Changing a minibinder against a flavin reductase-like protein

The target was a flavin reductase-like, FMN-binding protein from Alphaproteobacteria, or possibly one domain of it.

Target sequence: MPFDDRAFRKALGCFASGVTVITTLDAAQRPVGVTVSAFSSLSLDPPMVLFCLGKSTSNLEAFRQGPVSISILAEGQQDLSIRFASRGVDKFAGLEMDTAPGGVPAPKDVLARLDCVITQTIEGGDHLIVLCAVEDLITRTGGQPLVYFRGSYTQVGVLPV

The starting design was a 63-residue minibinder that met the target with two helices.

Starting sequence: MIFTKEEEKMMLGEIIEILYKVNKKAFERYEKSKDPEEKKFYGRLTLELSKIIDEVERIKRSL

Modelled complex:
């Protein structure tokens, strides 16, 4: 390879993104969740999105089928992002959550929430691509997104364009 | 002294458990910290430790 992992991550970090927290239930109906920046729109008809999960993700099997809630985080919600990105912590302890379809817990006060059903998973190297049909959504009428850029949390600026 | 694939996976699992314990403490300090510099440090620490856990998991999975 003409580049190493560090160089690759550096190049990818130039692509600023929003931040999602993706939640579902495992086979025992226990809440599971993970922070994901590898999220994209996919289709308008039918309405679909996708996200990518590393195969080392805890509870990976819960993300292969069933209902899933995708929460697009607002500015000021970096605590949620860090919590759901941190390995080995009790991510749901002490959090008040909304209940999305299928009994799926979802963070409160997010910029937008997509309530989805997983339709397919596709192998992509050391990750899975998880395809979702969007069945419902909620969008906040105001607010700014939480942004991830070059490994840091930031926000959008006001630009005269 | 050659470990079997099963013994190697068990050793890596033990390493991951240690990393989980340390990362849980780092996250707890992050949540409880009121000093902005301390909070920034532990926030970064728990994220970096989580990346390390991911890497050890990837090595374990490759066995």
């Amino acid at each position: 390879m003409p580049f190493d992992d560090r160089a690759f991550r550096k190049a990818l970090g130039c692509f600023a993104s929003g931040v999602t927290v993706i939640t579902t239930l495992d086979a025992a109906q226990r809440p599971v969740g993970v922070t994901v920046s590898a999220f994209s729109s996919l289709s308008l008809d039918p309405p679909m999105v996708l996200f990518c999960l590393g195969k080392s993700t805890s509870n990976l099997e819960a993300f292969r089928q069933g209902p899933v809630s995708i929460s697009i985080l607002a500015e000021g919600q970096q605590d949620l992002s860090i919590r759901f990105a941190s390995r080995g912590v009790d991510k749901f302890a002490g959090l008040e959550m909304d209940t999305a379809p299928g009994g799926v817990p979802a963070p409160k006060d997010v910029l937008a929430r997509l309530d989805c059903v997983i339709t397919q998973t596709i192998e992509g190297g050391d990750h899975l691509i998880v395809l979702c049909a969007v069945e419902d959504l909620i969008t906040r009428t105001g607010g700014q997104p939480l942004v991830y850029f070059r490994g840091s949390y930031t926000q959008v600026g006001v630009l005269p364009v | 002294m050659i470990f079997t694939k099963e013994e190697e996976k068990m050793m890596l699992g033990e390493i991951i458990e240690i990393l989980y314990k340390v990362n849980k403490k780092a996250f707890e300090r992050y949540e409880k910290s009121k000093d902005p510099e301390e909070k920034k440090f532990y926030g970064r620490l728990t994220l970096e430790l989580s990346k390390i856990i991911d890497e050890v998991e990837r090595i374990k999975r490759s066995l």

The site centered on a target helix bearing D79, I82 and R83 and the following loop, S86 to V89. Binder residues from both helices gathered around target R87, while another target loop offered K55 and S56. All structures and binding effects described here were computed, and would need testing at the bench. Each trial changed binder residues in the baseline, meaning the best design so far.

1. E31→A + G43→D sent predicted binding sharply downward. On helix 1, E31 had formed a salt bridge with target R83, while G43 on helix 2 had grazed target I82. The variant could not be placed reliably on the target. Losing the bridge or pushing a carboxylate toward a hydrophobic side chain could have been responsible.

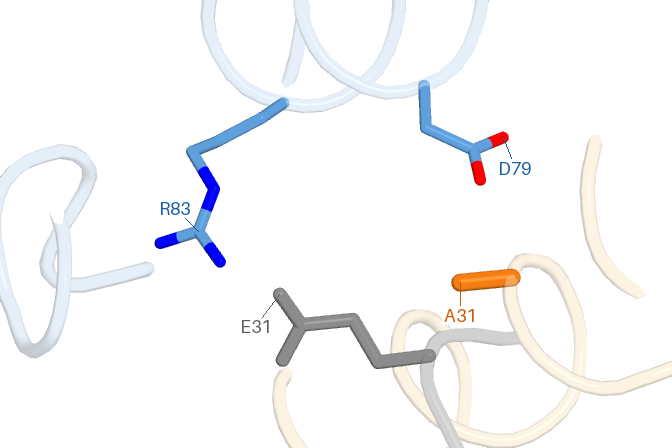
Binder E31→A near target D79 and R83, with the old side chain gray, the new one orange and target residues blue. Only one of the repeated predictions is pictured each time, with dashes for its possible hydrogen bonds; the text counts only contacts that most of the models share.

2. E28→D + T46→A was indistinguishable from the baseline in modelled binding and was not kept. Position 28 on helix 1 made no lasting target contact either way. On helix 2, alanine gave up threonine's hydrogen bond to target S86, while binder L47 gained packing against target Y153. That bond seemed dispensable, or at least replaceable.

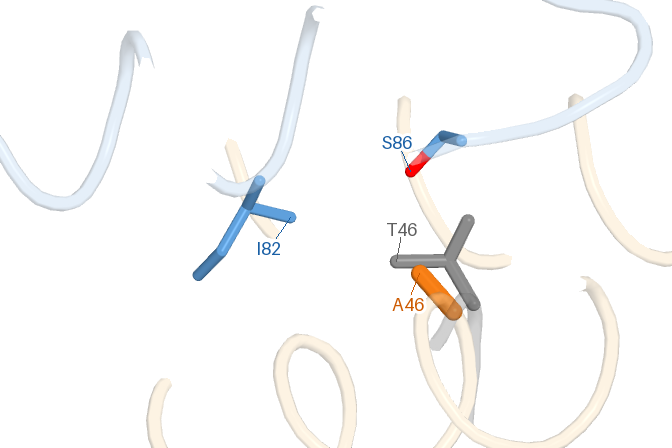
Binder T46→A beside target I82 and S86.

3. F27→L + S50→D made the predicted hold much looser. F27 on helix 1 had rested against target I82, R83 and V89, and S50 on helix 2 had hydrogen-bonded to the backbone of target R87. No dependable binding arrangement emerged. Leucine may have covered the patch less well, and aspartate may have been costly to bury against the loop.

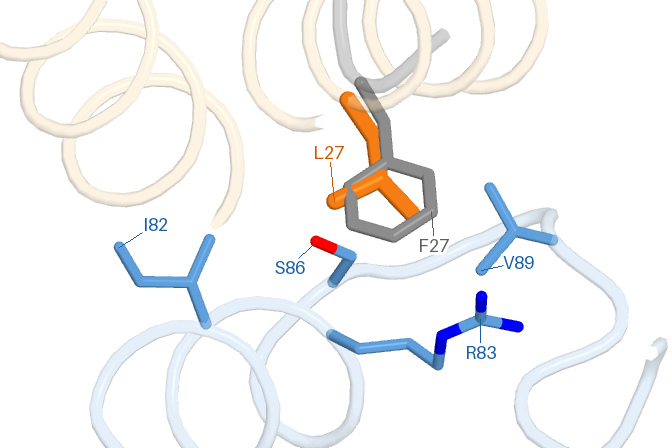
Binder F27→L among target I82, R83, S86 and V89.

4. L47→F + E57→R was expected to weaken binding greatly. On helix 2, L47 had packed against target I82, while E57 had touched target S56 and paired with target R87. The variant's placement was uncertain, but reversing the charge plausibly turned attraction into repulsion, and the larger ring may have added crowding.

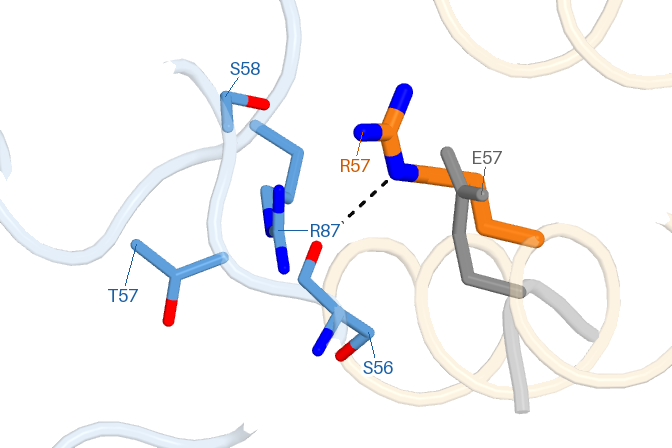
Binder E57→R near target S56, T57, S58 and R87.

5. K24→A + D54→E moved computed binding downward. Position 24 on helix 1 only brushed target G88 and V89, before and after. On helix 2, E54 kept the salt bridge to target R87, but binder R61 lost its packing against target K55. The longer acid may have preserved its bridge at the cost of the fit farther along the helix.

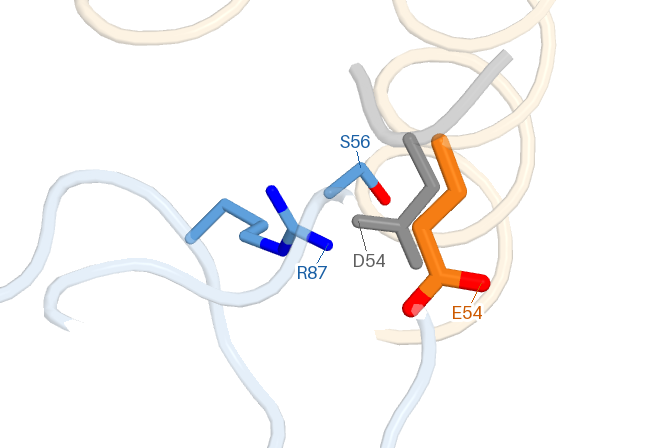
Binder D54→E with target S56 and R87.

6. Y20→A + N23→P + D54→R + E57→Q gave predicted binding inferior to the baseline's. Helix 1 lost the hydrogen bonds from Y20 and N23 to target R87, and helix 2 lost its salt bridges to that residue. New hydrogen bonds, including R54 to the backbone of target A85 and Q57 to target R87, apparently fell short of compensating. Proline may also have strained helix 1.

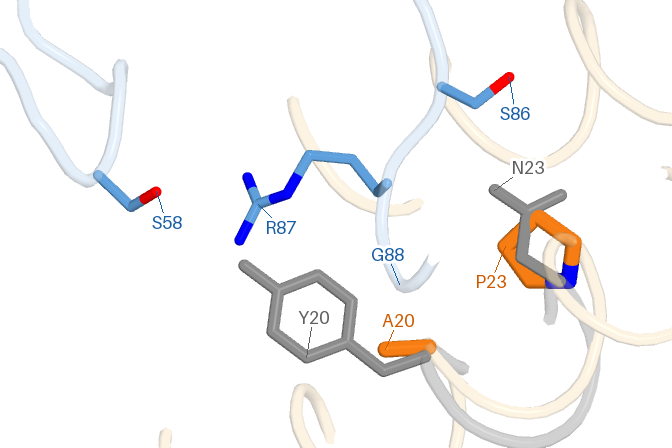
Binder Y20→A + N23→P near target S58, S86, R87 and G88.

7. K24→R + K39→F + L47→I + S50→D left the modelled grip far looser. K24 and K39 had made only glancing contacts, the latter from helix 2 to target D79, whereas L47 and S50 had engaged target I82 and R87 respectively. No trustworthy complex resulted. Sharing S50→D with trial 3 made that change a suspect, though neither trial isolated it.

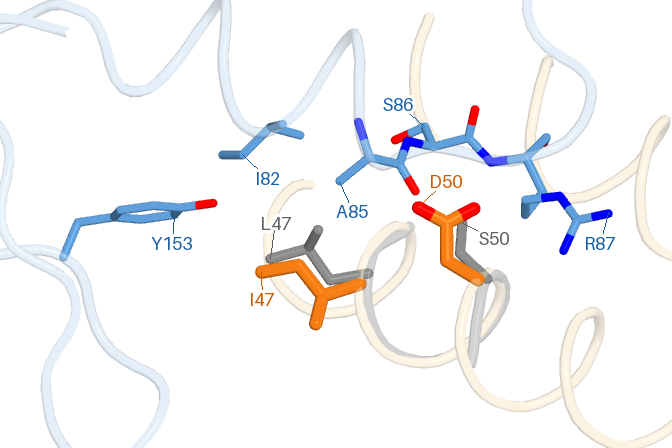
Binder S50→D + L47→I, overlaid on the baseline's pose, near target I82, A85, S86, R87 and Y153.

8. S50→Y + R61→I was predicted to weaken binding severely. The small S50 had sat against target R87, and R61, near the end of helix 2, against target K55. With no reliable placement, the new contacts were unknown, but tyrosine may have been too bulky for the space beside the loop.

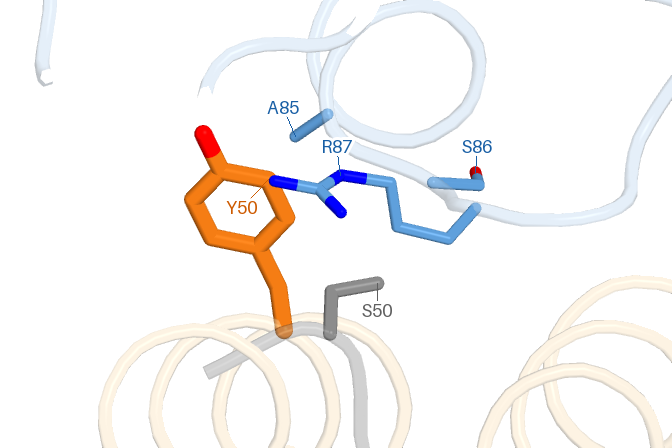
Binder S50→Y beside target A85, S86 and R87.

9. Y20→I + R58→T moved predicted binding in neither direction, and the baseline stayed. I20 gave up tyrosine's hydrogen bond and packing with target R87 and only skimmed target G88. Position 58 on helix 2 traded faint contacts with target D5 and D126 for one with target S56. Despite its contacts, tyrosine appeared replaceable.

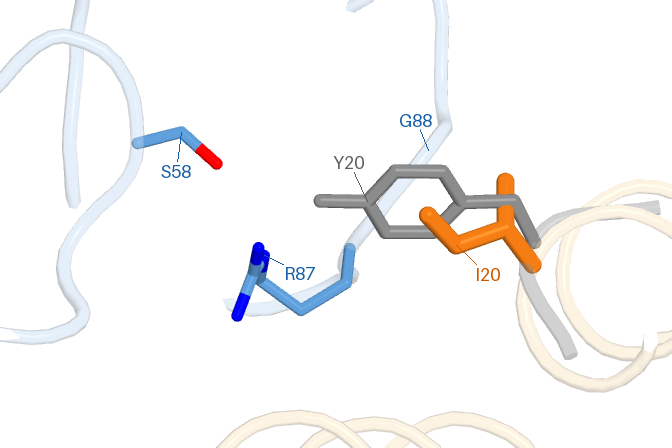
Binder Y20→I near target S58, R87 and G88.

10. D54→E + R58→I, set against the baseline, was inferior in computed binding. This time E54 hydrogen-bonded to target S56 instead of pairing with target R87, and binder Y20 also lost its bond to that arginine. I58 made no stable contact. Together with trial 5, this suggested that the acid's length mattered as well as its charge.

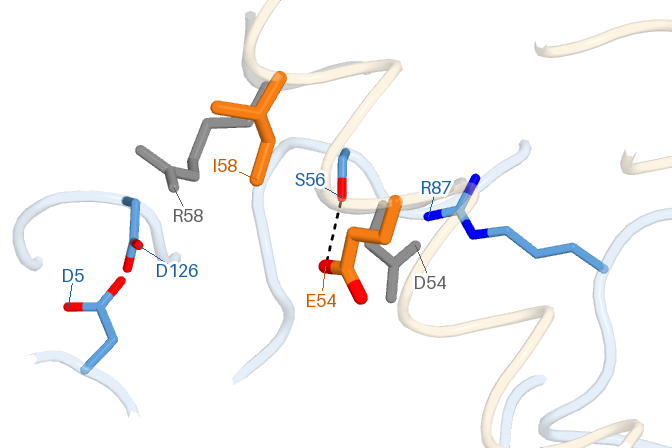
Binder D54→E + R58→I with target D5, S56, R87 and D126.

11. T46→H + R61→Q loosened the predicted hold greatly. The original residues had contacted target S86 and K55 respectively, and the variant found no convincing position. Since alanine had been tolerated at 46, histidine's bulk was a likelier problem than the loss of threonine's hydrogen bond, though Q61 may have contributed.

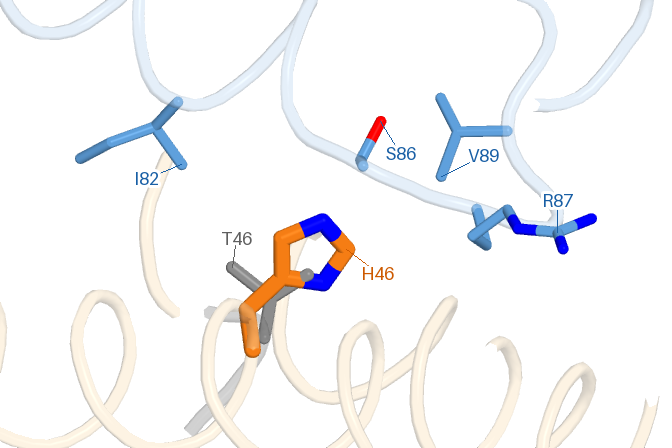
Binder T46→H among target I82, S86, R87 and V89.

12. E31→M + R61→M was expected to strengthen binding, and became the baseline. M31 surrendered the salt bridge to target R83, keeping only light contact with it and target D79. M61 packed against target S56 as well as K55. A flexible, neutral side chain plausibly suited the neighborhood of that lysine better than another positive charge, although the two changes were not separated.

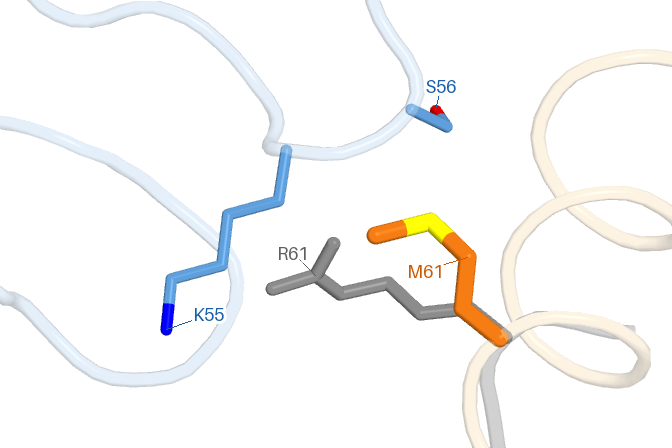
Binder R61→M beside target K55 and S56.

13. V22→L + K25→A + S50→A + E55→D moved modelled binding upward, and all four were carried forward. On helix 2, E55 had lain near the like-charged target D5, whereas D55 formed a salt bridge with target R9, plausibly exchanging repulsion for attraction. A50 lost serine's hydrogen bonds to the backbone of target A85 and R87 but stayed small. Binder K24, T46 and L47 gained packing against target V89, I82 and Y153 respectively, while T46 lost its bond to target S86. Positions 22 and 25 on helix 1 had no lasting target contacts.

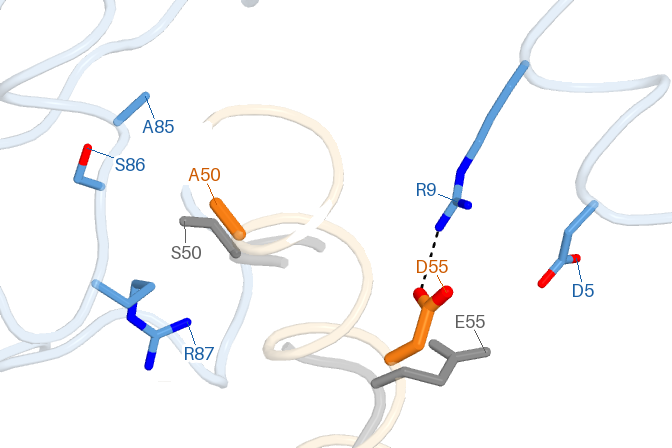
Binder S50→A + E55→D with target D5, R9, A85, S86 and R87.

14. Y20→I + T46→A was superior to the baseline in predicted binding and replaced it. I20 packed against target R87 without tyrosine's hydrogen bond, and A46 only grazed target I82, where threonine had packed. Binder N23 gained packing with target S86, and K24 shifted from target V89 to G88. Both changes had appeared in neutral pairs, in trials 9 and 2, so their value seemed to depend on the surrounding sequence. Smaller side chains may have let the loop settle differently, but the contacts did not clearly explain the gain.

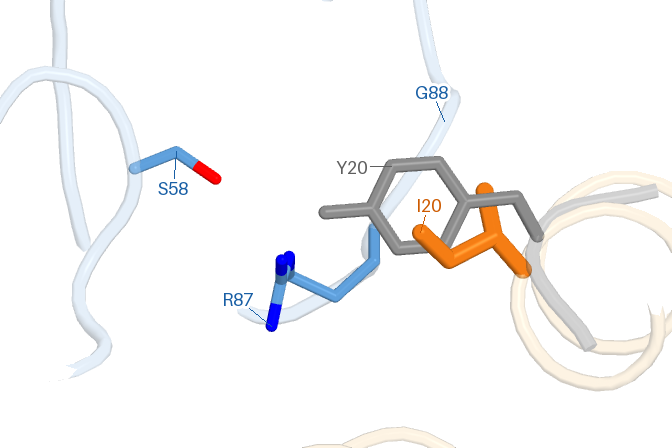
Binder Y20→I beside target S58, R87 and G88.

15. N23→D + F27→Y made the computed hold far looser. D23 retained a hydrogen bond to the backbone of target R87 but no longer packed against it. Y27 kept phenylalanine's packing and added a hydrogen bond to target R83. These contacts hardly explained so large a loss, although stripping water from a new charge and a hydroxyl may have been costly.

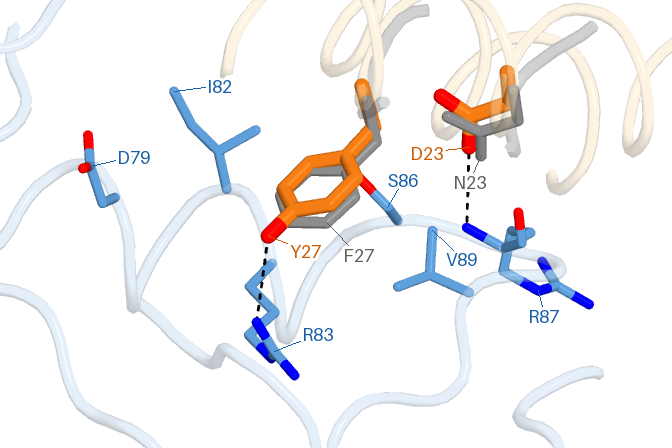
Binder F27→Y + N23→D among target D79, I82, R83, S86, R87 and V89.

16. I20→D + N23→Y + K24→Q + D54→E was predicted to weaken binding greatly. Packing faded at binder positions 20 and 24, Y23 bonded to the backbone of target I82 instead of R87, and E54 lost the salt bridge to target R87. Binder F27, L47 and E57 also lost packing, suggesting that the disturbance spread across both helices.

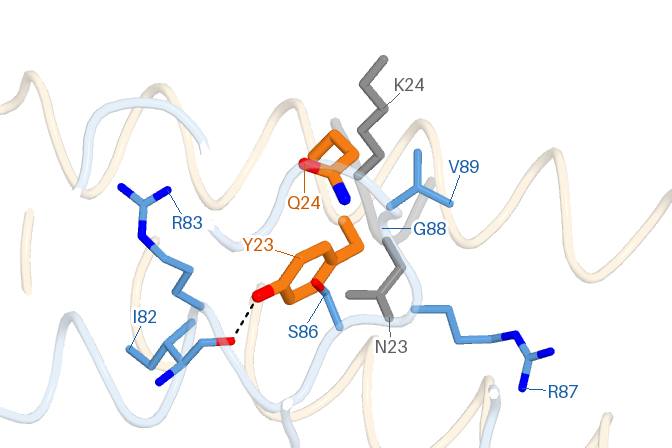
Binder N23→Y + K24→Q near target I82, R83, S86, R87, G88 and V89.

17. N23→F + F27→Q sent predicted binding steeply downward. F23 packed against target S86 and V89, but its ring could not supply asparagine's hydrogen bond to the backbone of target R87. Q27 merely brushed the patch that phenylalanine had covered, and binder E57 lost packing with target S56. A ring at 23 apparently could not make up for these losses.

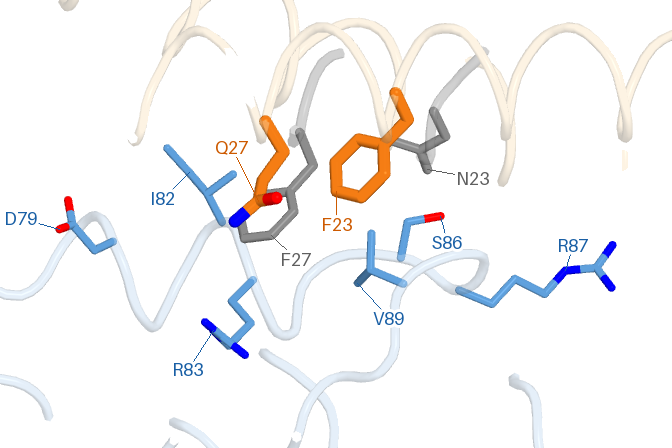
Binder F27→Q + N23→F with target D79, I82, R83, S86, R87 and V89.

The best design came from trial 14 and carried Y20→I + V22→L + K25→A + E31→M + T46→A + S50→A + E55→D + R61→M. Its predicted binding was far better than the starting design's, and its interface was modelled with confidence.

Final sequence: MIFTKEEEKMMLGEIIEILIKLNKAAFERYMKSKDPEEKKFYGRLALELAKIIDDVERIKMSL

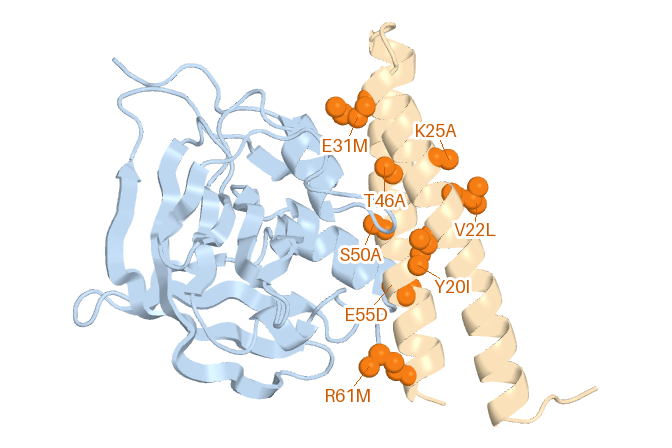
The whole final complex, with the target pale blue, the binder pale orange and side chains that differ from the start as orange spheres.

The predictions favored a binder that surrounded target R87, with D54 and E57 supplying negative charge, I20 and I53 packing against it, and the neutral amide of N23 bonding to its backbone. Around target I82 they favored the hydrophobic surfaces of binder F27, Y30 and L47, with Y30 also hydrogen-bonding to target D79. Small side chains suited binder positions 46 and 50, and the improved designs carried methionines at 31 and 61 and, later, an aspartate at 55 facing target R9.

Because changes always came in groups, the warnings remained inferences. The predictions disfavored variants with bulk at binder positions 46 or 50, an acid at 23, 43 or 50, a ring at 23, glutamate at 54, arginine at 54 or 57, or any tested replacement for F27.